# Refining a minibinder against an Arabidopsis GST C-terminal domain-containing protein

Target sequence: MNVGFVSMARADEKGREVLAEKARELIMYLEKELVGKDYFGGKTVGFLDFVAGSLIPFCLERGWEGIGLEVITEEKFPEFKKWVRNLEKVEIVKDCVPPREKHVEHMNYMTERVRSS

Starting minibinder: MEEEIIDILFEFADSLEDGEYYRIVVDFAFKAVEEYGDEEFHHYFLAFLAEFVEGFNVELALEVVEFALSLDLDDEEREELEELKERLERRRR

A model of the two together, with the target as the first chain:
Amino acid sequence: MNVGFVSMARADEKGREVLAEKARELIMYLEKELVGKDYFGGKTVGFLDFVAGSLIPFCLERGWEGIGLEVITEEKFPEFKKWVRNLEKVEIVKDCVPPREKHVEHMNYMTERVRSS
Amino acid sequence: MEEEIIDILFEFADSLEDGEYYRIVVDFAFKAVEEYGDEEFHHYFLAFLAEFVEGFNVELALEVVEFALSLDLDDEEREELEELKERLERRRR
């Protein structure tokens, strides 16, 4: 399974939807784990939250948004989205993660470049 | 439970294709260990992260292992990380 930016950008519409659904199946496990928790370790942010956060919402998901693909939605993943909002309040996340709008804009620009290569 | 989450993160990590994003993940992890670290997370999750990046950037994986070796480790933890370092150095060739 490859749900990365390049793979998703180059896939046709049907292929992107297949990959998106595979990503959602994995995100659902994370969603269920977060029920009743502020962070994966419970009430305090930990190392696992930073690794997962930097990998999925602050990296892969912004690439998907740049393509115009909505994989993770509040309707299907309310606990995951709540978890992301919790992380965005943590000072180290503010320091390490670029502004969302600017990052998504860059990925949108990169979508056509990747498709032309 | 944590093992299942780690397996899921590996599935997503296999999708990272840009070396810049791997550097961001590593820098984020280092800062988190320094500011929010818990002794039970340090070497275990750094070894996990080194395995994340190894397939894409052996030099970055070595950087992660070297950072882990700078921590306050017991003898067994240090030996495990030294073995990982030696394996990574062989792959660089």

The site on this Arabidopsis protein was a largely hydrophobic, helical surface. Binder helix 1 lay against target L26, L30, L48 and L55, helix 2 crossed target F47, F50, S54 and I92, and the loop between them met the target's N-terminal segment.

All structures and outcomes here were computed, and none was measured. Each design was compared with the parent sequence, meaning the best one up to that point.

## Design 1: V33A

Binder V33, in helix 2, rested against target F47. Shortening it was predicted to be tolerated, and the parent sequence stayed. Alanine made no lasting contact with the target, which suggests that the valine had contributed little.

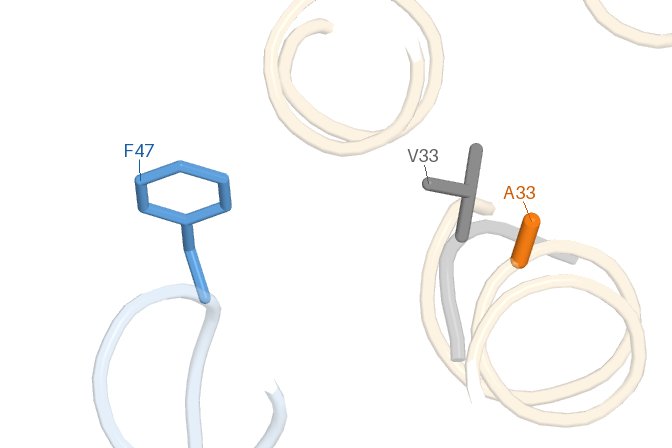
V33A beside target F47, with the old side chain in gray, the new one in orange and target residues in blue. In every panel, a dashed line is a polar contact in that particular model; the text goes by what most predictions agree on, which may be fewer bonds.

## Design 2: K31R/H42T

K31 in binder helix 2 lay against target I92, while H42 in helix 3 had no stable partner. The modelled interaction got stronger, making this the parent sequence. R31 kept the I92 contact and formed a salt bridge with target D95, while T42 met target F47 and binder F41 reached target L48. Either the charge pairing or the extra packing could explain the gain.

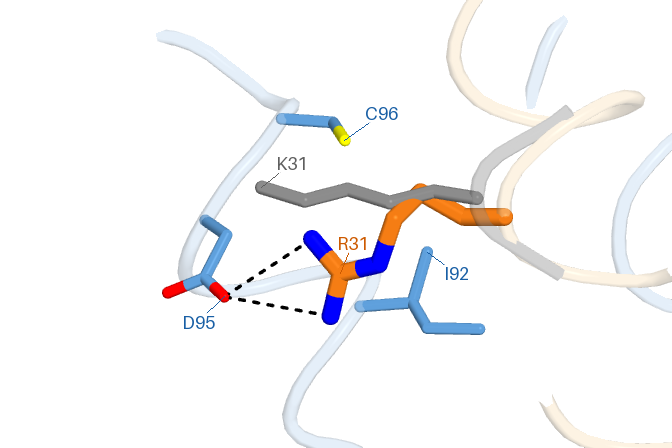
K31R with target I92, D95 and C96.

## Design 3: I8T/L9E

In binder helix 1, I8 touched target L26, Y29 and L30, and L9 touched target L48, V51, A52 and L55. The pair was predicted to be severely damaging and was dropped. No reliable binding arrangement emerged. Burying a hydroxyl and a carboxylate on this oily surface would probably cost them their water with little in return.

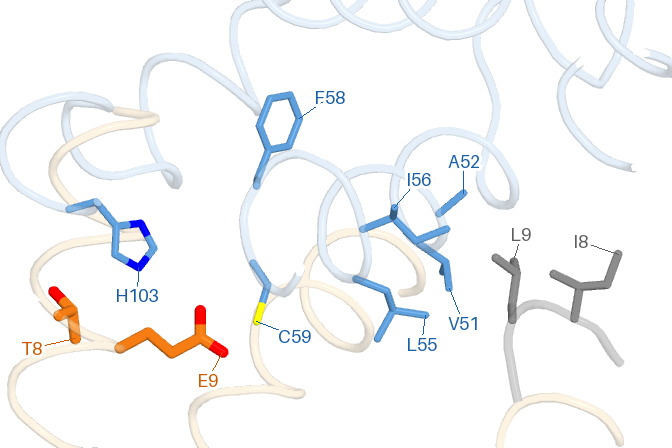
I8T/L9E, overlaid on the earlier design's pose, with target V51, A52, L55 and I56.

## Design 4: A32G/G37N

Binder A32 sat against target F47 and F50, whereas the loop residue G37 made no regular contact. These swaps were predicted to be harmless, though they did not displace the parent sequence. G32 only grazed the rings, and N37 found no partner. The alanine's methyl group seemed dispensable in this combination.

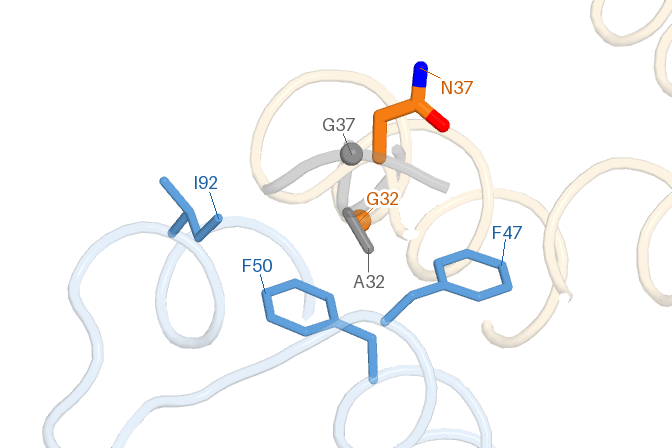
A32G/G37N with target F47, F50 and I92.

## Design 5: D18F

D18, in the loop after binder helix 1, had no consistent contact with the target. By the model, the phenylalanine version was far more likely to bind, and it became the parent sequence. F18 settled against target F5 and V6, while binder E17 gained packing with target N2 and binder I24 with target C59. The ring probably covered a hydrophobic patch that aspartate could not use.

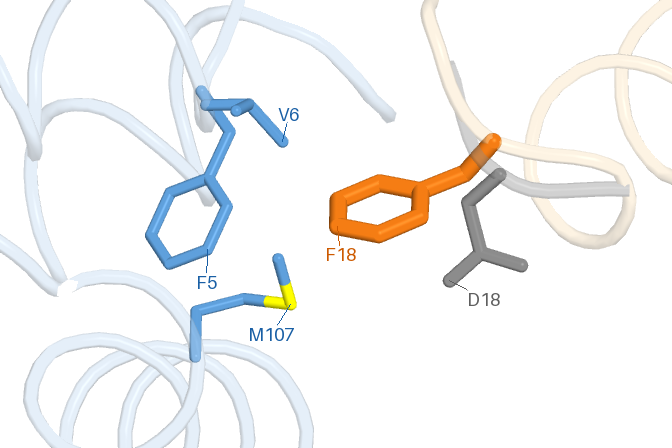
D18F with target F5, V6 and M107.

## Design 6: F28V/F45I

F28 in binder helix 2 touched target F50, S54, F58, I92, V93, C96 and V97. F45 in helix 3 touched target F47 and V51. Replacing both rings was predicted to be advantageous, and the swaps were carried forward.

V28 retained only target F50, S54 and C96, while I45 kept its predecessor's partners. Elsewhere, binder Y21 gained a hydrogen bond to target H103, and binder I24 reached target P98. Smaller side chains may have let the helices settle better, though neither swap was tested alone.

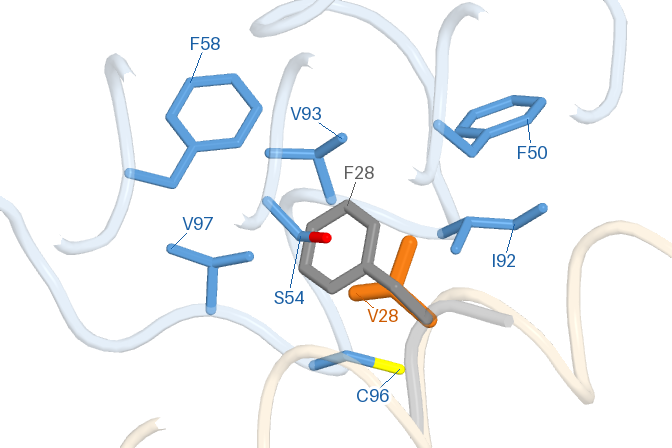
F28V among target F50, S54, F58, I92 and C96.

## Design 7: E11Q/S15L

Binder E11 lay against target L26. Further along helix 1, S15 hydrogen-bonded to the backbone of target V3 and touched V3 and L60. With these swaps the modelled interaction got weaker, so the parent sequence stood. Q11 still met L26, but L15 kept only L60. Leucine has no hydroxyl, and the lost hydrogen bond was a plausible cause.

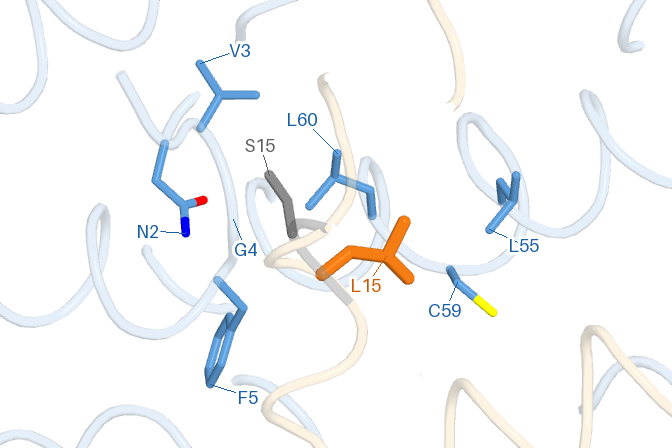
S15L near target N2, V3, G4 and L60.

## Design 8: A13R/L46R

A13 in binder helix 1 touched target L55, and L46 in helix 3 touched target F47. Introducing arginines was predicted to be very harmful, and neither was kept. Both lacked steady target contacts, and binder E4 ended up near the like-charged target E33. Long, charged side chains probably fitted poorly at one or both of these nonpolar spots.

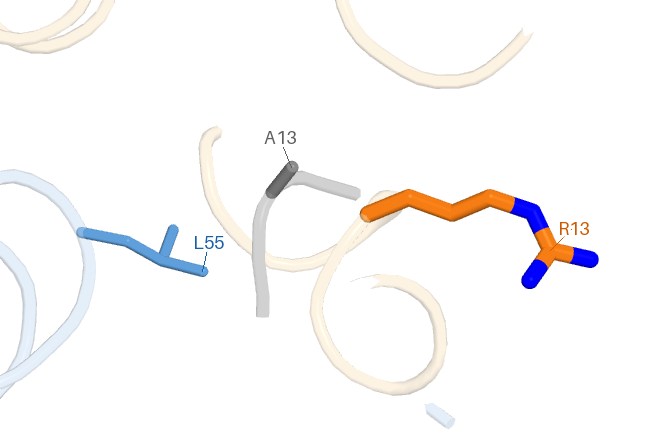
A13R beside target L55.

## Design 9: E35R/I45A

Binder E35 leaned on target I92, and binder I45 on target F47 and V51. The resulting design was much less likely to bind, by the model, and was set aside. R35 still touched I92, but A45 no longer reached V51. Alanine may have left a gap that isoleucine or phenylalanine could fill, although the charge reversal at binder position 35 could also have mattered.

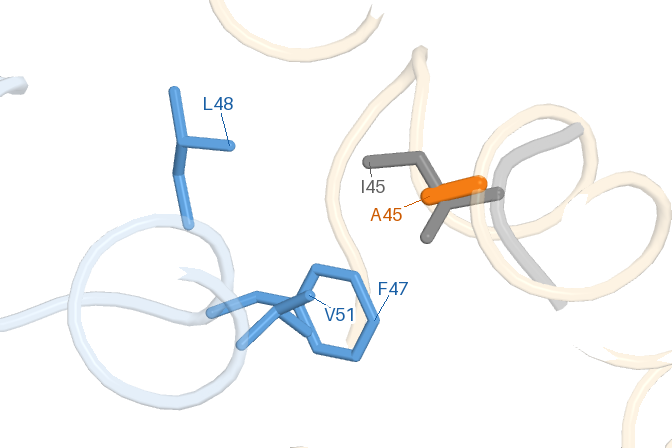
I45A with target F47, L48 and V51.

## Design 10: L9Q

Binder L9 nestled among target L48, V51, A52 and L55. Glutamine here was predicted to be damaging, so leucine stayed. Q9 hydrogen-bonded to the L48 backbone and touched V51 and A52, but lost L55. The new bond apparently did not repay the burial of a polar amide, consistent with the result for I8T/L9E.

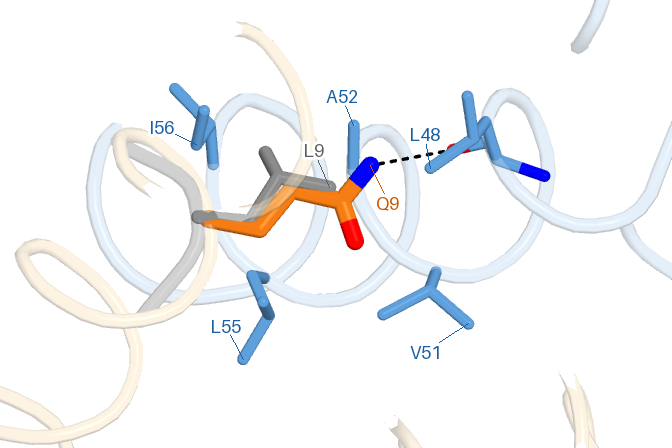
L9Q among target L48, V51, A52, L55 and I56.

## Design 11: E11Y/F18I

In the parent sequence, E11 contacted target L26, and F18 covered target F5 and V6. The modelled interaction was about as strong after the swaps, which were not adopted. Y11 spread across target V3, K22 and L26, while I18 held only F5. Binder S15 also lost its hydrogen bond to target V3. Gains and losses may have cancelled, with isoleucine preserving some hydrophobic cover.

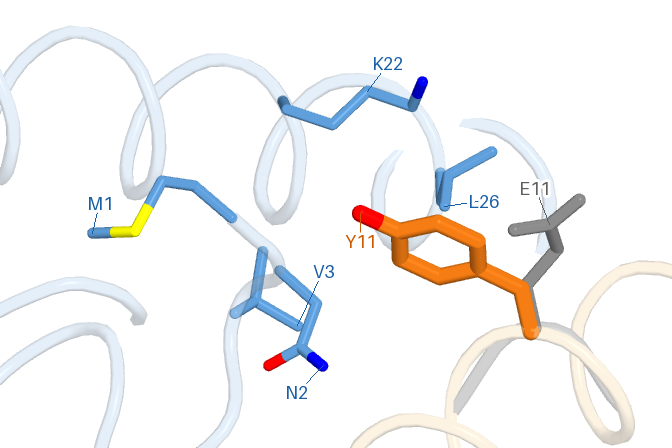
E11Y with target V3, K22 and L26.

## Design 12: V28E

Binder V28 fitted against target F50, S54 and C96. Glutamate made the modelled interaction far weaker and was discarded. E28 touched the same residues, but gained no salt bridge. This pocket had accepted both phenylalanine and valine, so the likely problem was a buried, unpaired charge.

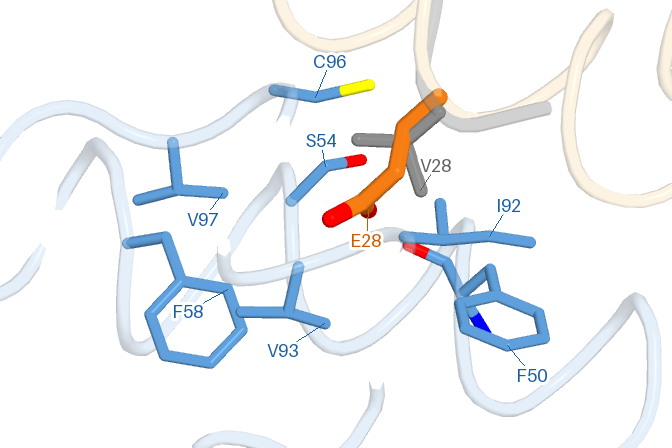
V28E among target F50, S54, F58 and C96.

## Design 13: E17M/R31L

The binder's loop residue E17 hydrogen-bonded to target N2 and S7 and to the backbone of F5 and V6, and also touched G4. Binder R31 lay on target I92 and paired with D95. These swaps were predicted to be harmful, leaving the parent sequence unchanged. M17 merely brushed N2, and L31 kept I92 without the salt bridge. Both sites lost polar interactions, so either could have been responsible.

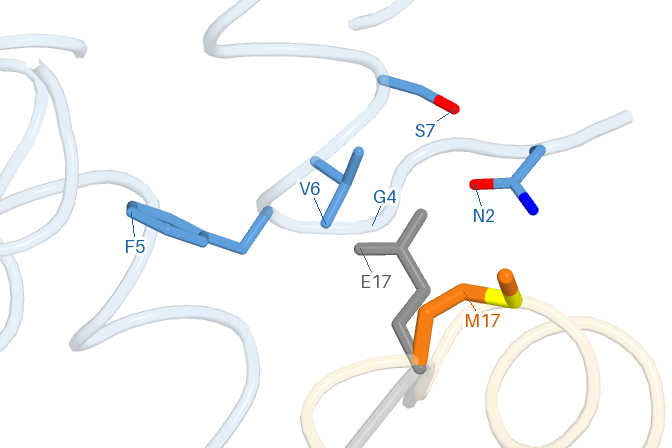
E17M beside target N2, G4, F5, V6 and S7.

## Design 14: S15F/A29R

Binder S15 touched target V3 and L60 and bonded to the V3 backbone, while A29 in helix 2 met target F47. By the model, this variant was less likely to bind, and it was not retained. F15 touched target N2 and V3 without the hydrogen bond. R29 added target V51 and a hydrogen bond to target S54, but binder I8 and E11 lost target L26. Extra bulk may have shifted helix 1.

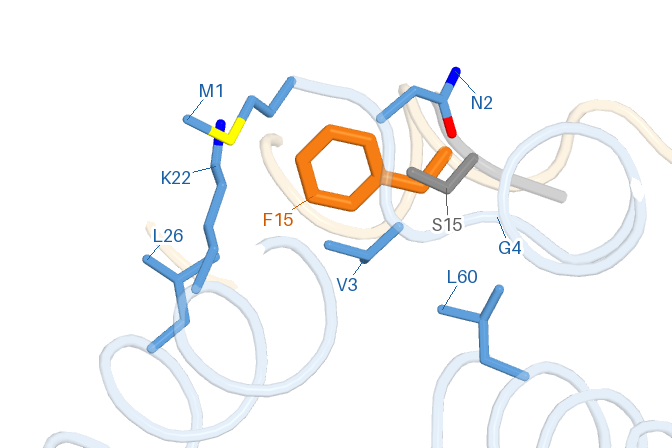
S15F with target N2, V3, L26 and L60.

## Design 15: V25L/A32M

In binder helix 2, V25 contacted target S54 and L55, and A32 contacted target F50. Enlarging both was predicted to be highly damaging, so the smaller residues remained. L25 added target V51, and M32 added target G46 and F47. However, binder L9, S15 and Y21 each lost a target contact, suggesting that the larger side chains pushed the binder out of position.

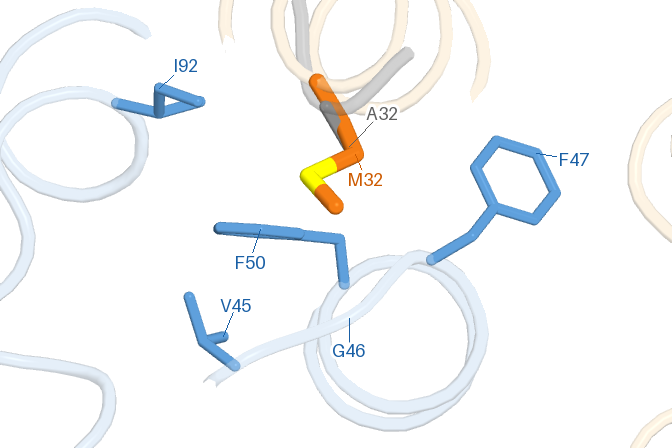
A32M with target V45, G46, F47 and F50.

## Design 16: M1Y

The binder's first residue, M1, only skimmed target Y29 and E33. Tyrosine weakened the modelled interaction and was not kept. Y1 was just as loosely placed, brushing those residues and target K37. The contacts did not explain the decline.

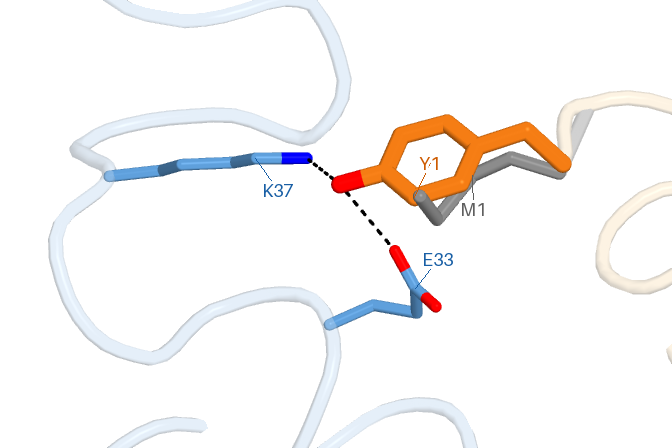
M1Y near target E33 and K37.

## Design 17: E11Q/A29L

Binder E11 touched target L26, and binder A29 touched target F47. This combination was predicted to be tolerated, without overtaking the parent sequence. Q11 kept L26, and L29 extended to target F50 and V51, perhaps offset by binder I5 and L9 losing target L48. The tolerance of E11Q here pointed toward S15L as the trouble in design 7.

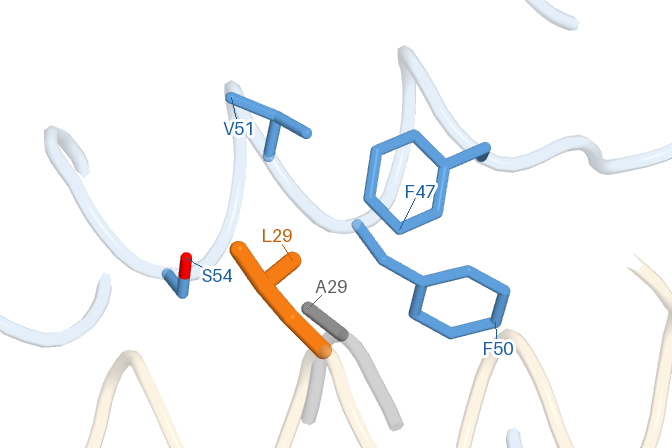
A29L with target F47, F50, V51 and S54.

## The resulting binder

Design 6 was the best overall, carrying D18F, F28V, K31R, H42T and F45I. Its interface was modelled with confidence, and it was predicted to be far more likely to bind than the starting minibinder.

Final sequence: MEEEIIDILFEFADSLEFGEYYRIVVDVAFRAVEEYGDEEFTHYILAFLAEFVEGFNVELALEVVEFALSLDLDDEEREELEELKERLERRRR

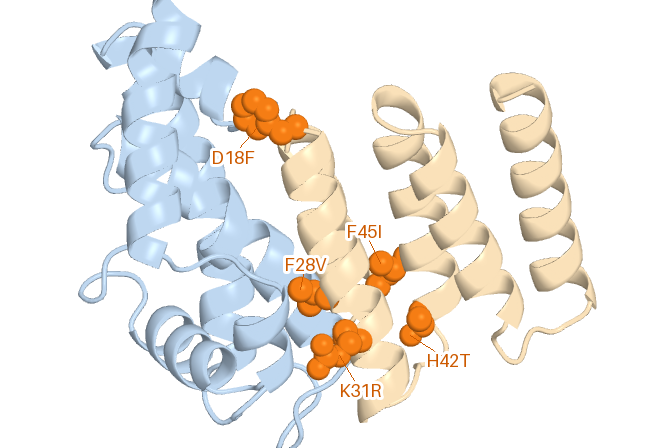
The final complex, with the target in pale blue, the binder in pale orange and side chains that differ from the start as orange spheres.

## What the predictions favor for this target

The predictions favored a hydrophobic core, with binder I5, I8, L9 and F12 covering the surface around target L26, L30, L48 and L55. Binder position 9 preferred leucine to a polar residue, and position 28 needed a nonpolar side chain against target F50 and C96. A hydrophobic residue at binder position 18, facing target F5, gave the clearest single gain.

Evidence from paired swaps was less direct. It supported small residues at binder positions 13, 25 and 32, and isoleucine at 45 and leucine at 46 against target F47. It also favored polar residues with specific partners: binder S15 with the target V3 backbone, E17 with the target's N-terminal segment, and R31 with target D95.

The changes to avoid were burying charges or amides in the core, giving up those polar pairings, and crowding snug positions. More contacts did not by themselves mean stronger predicted binding.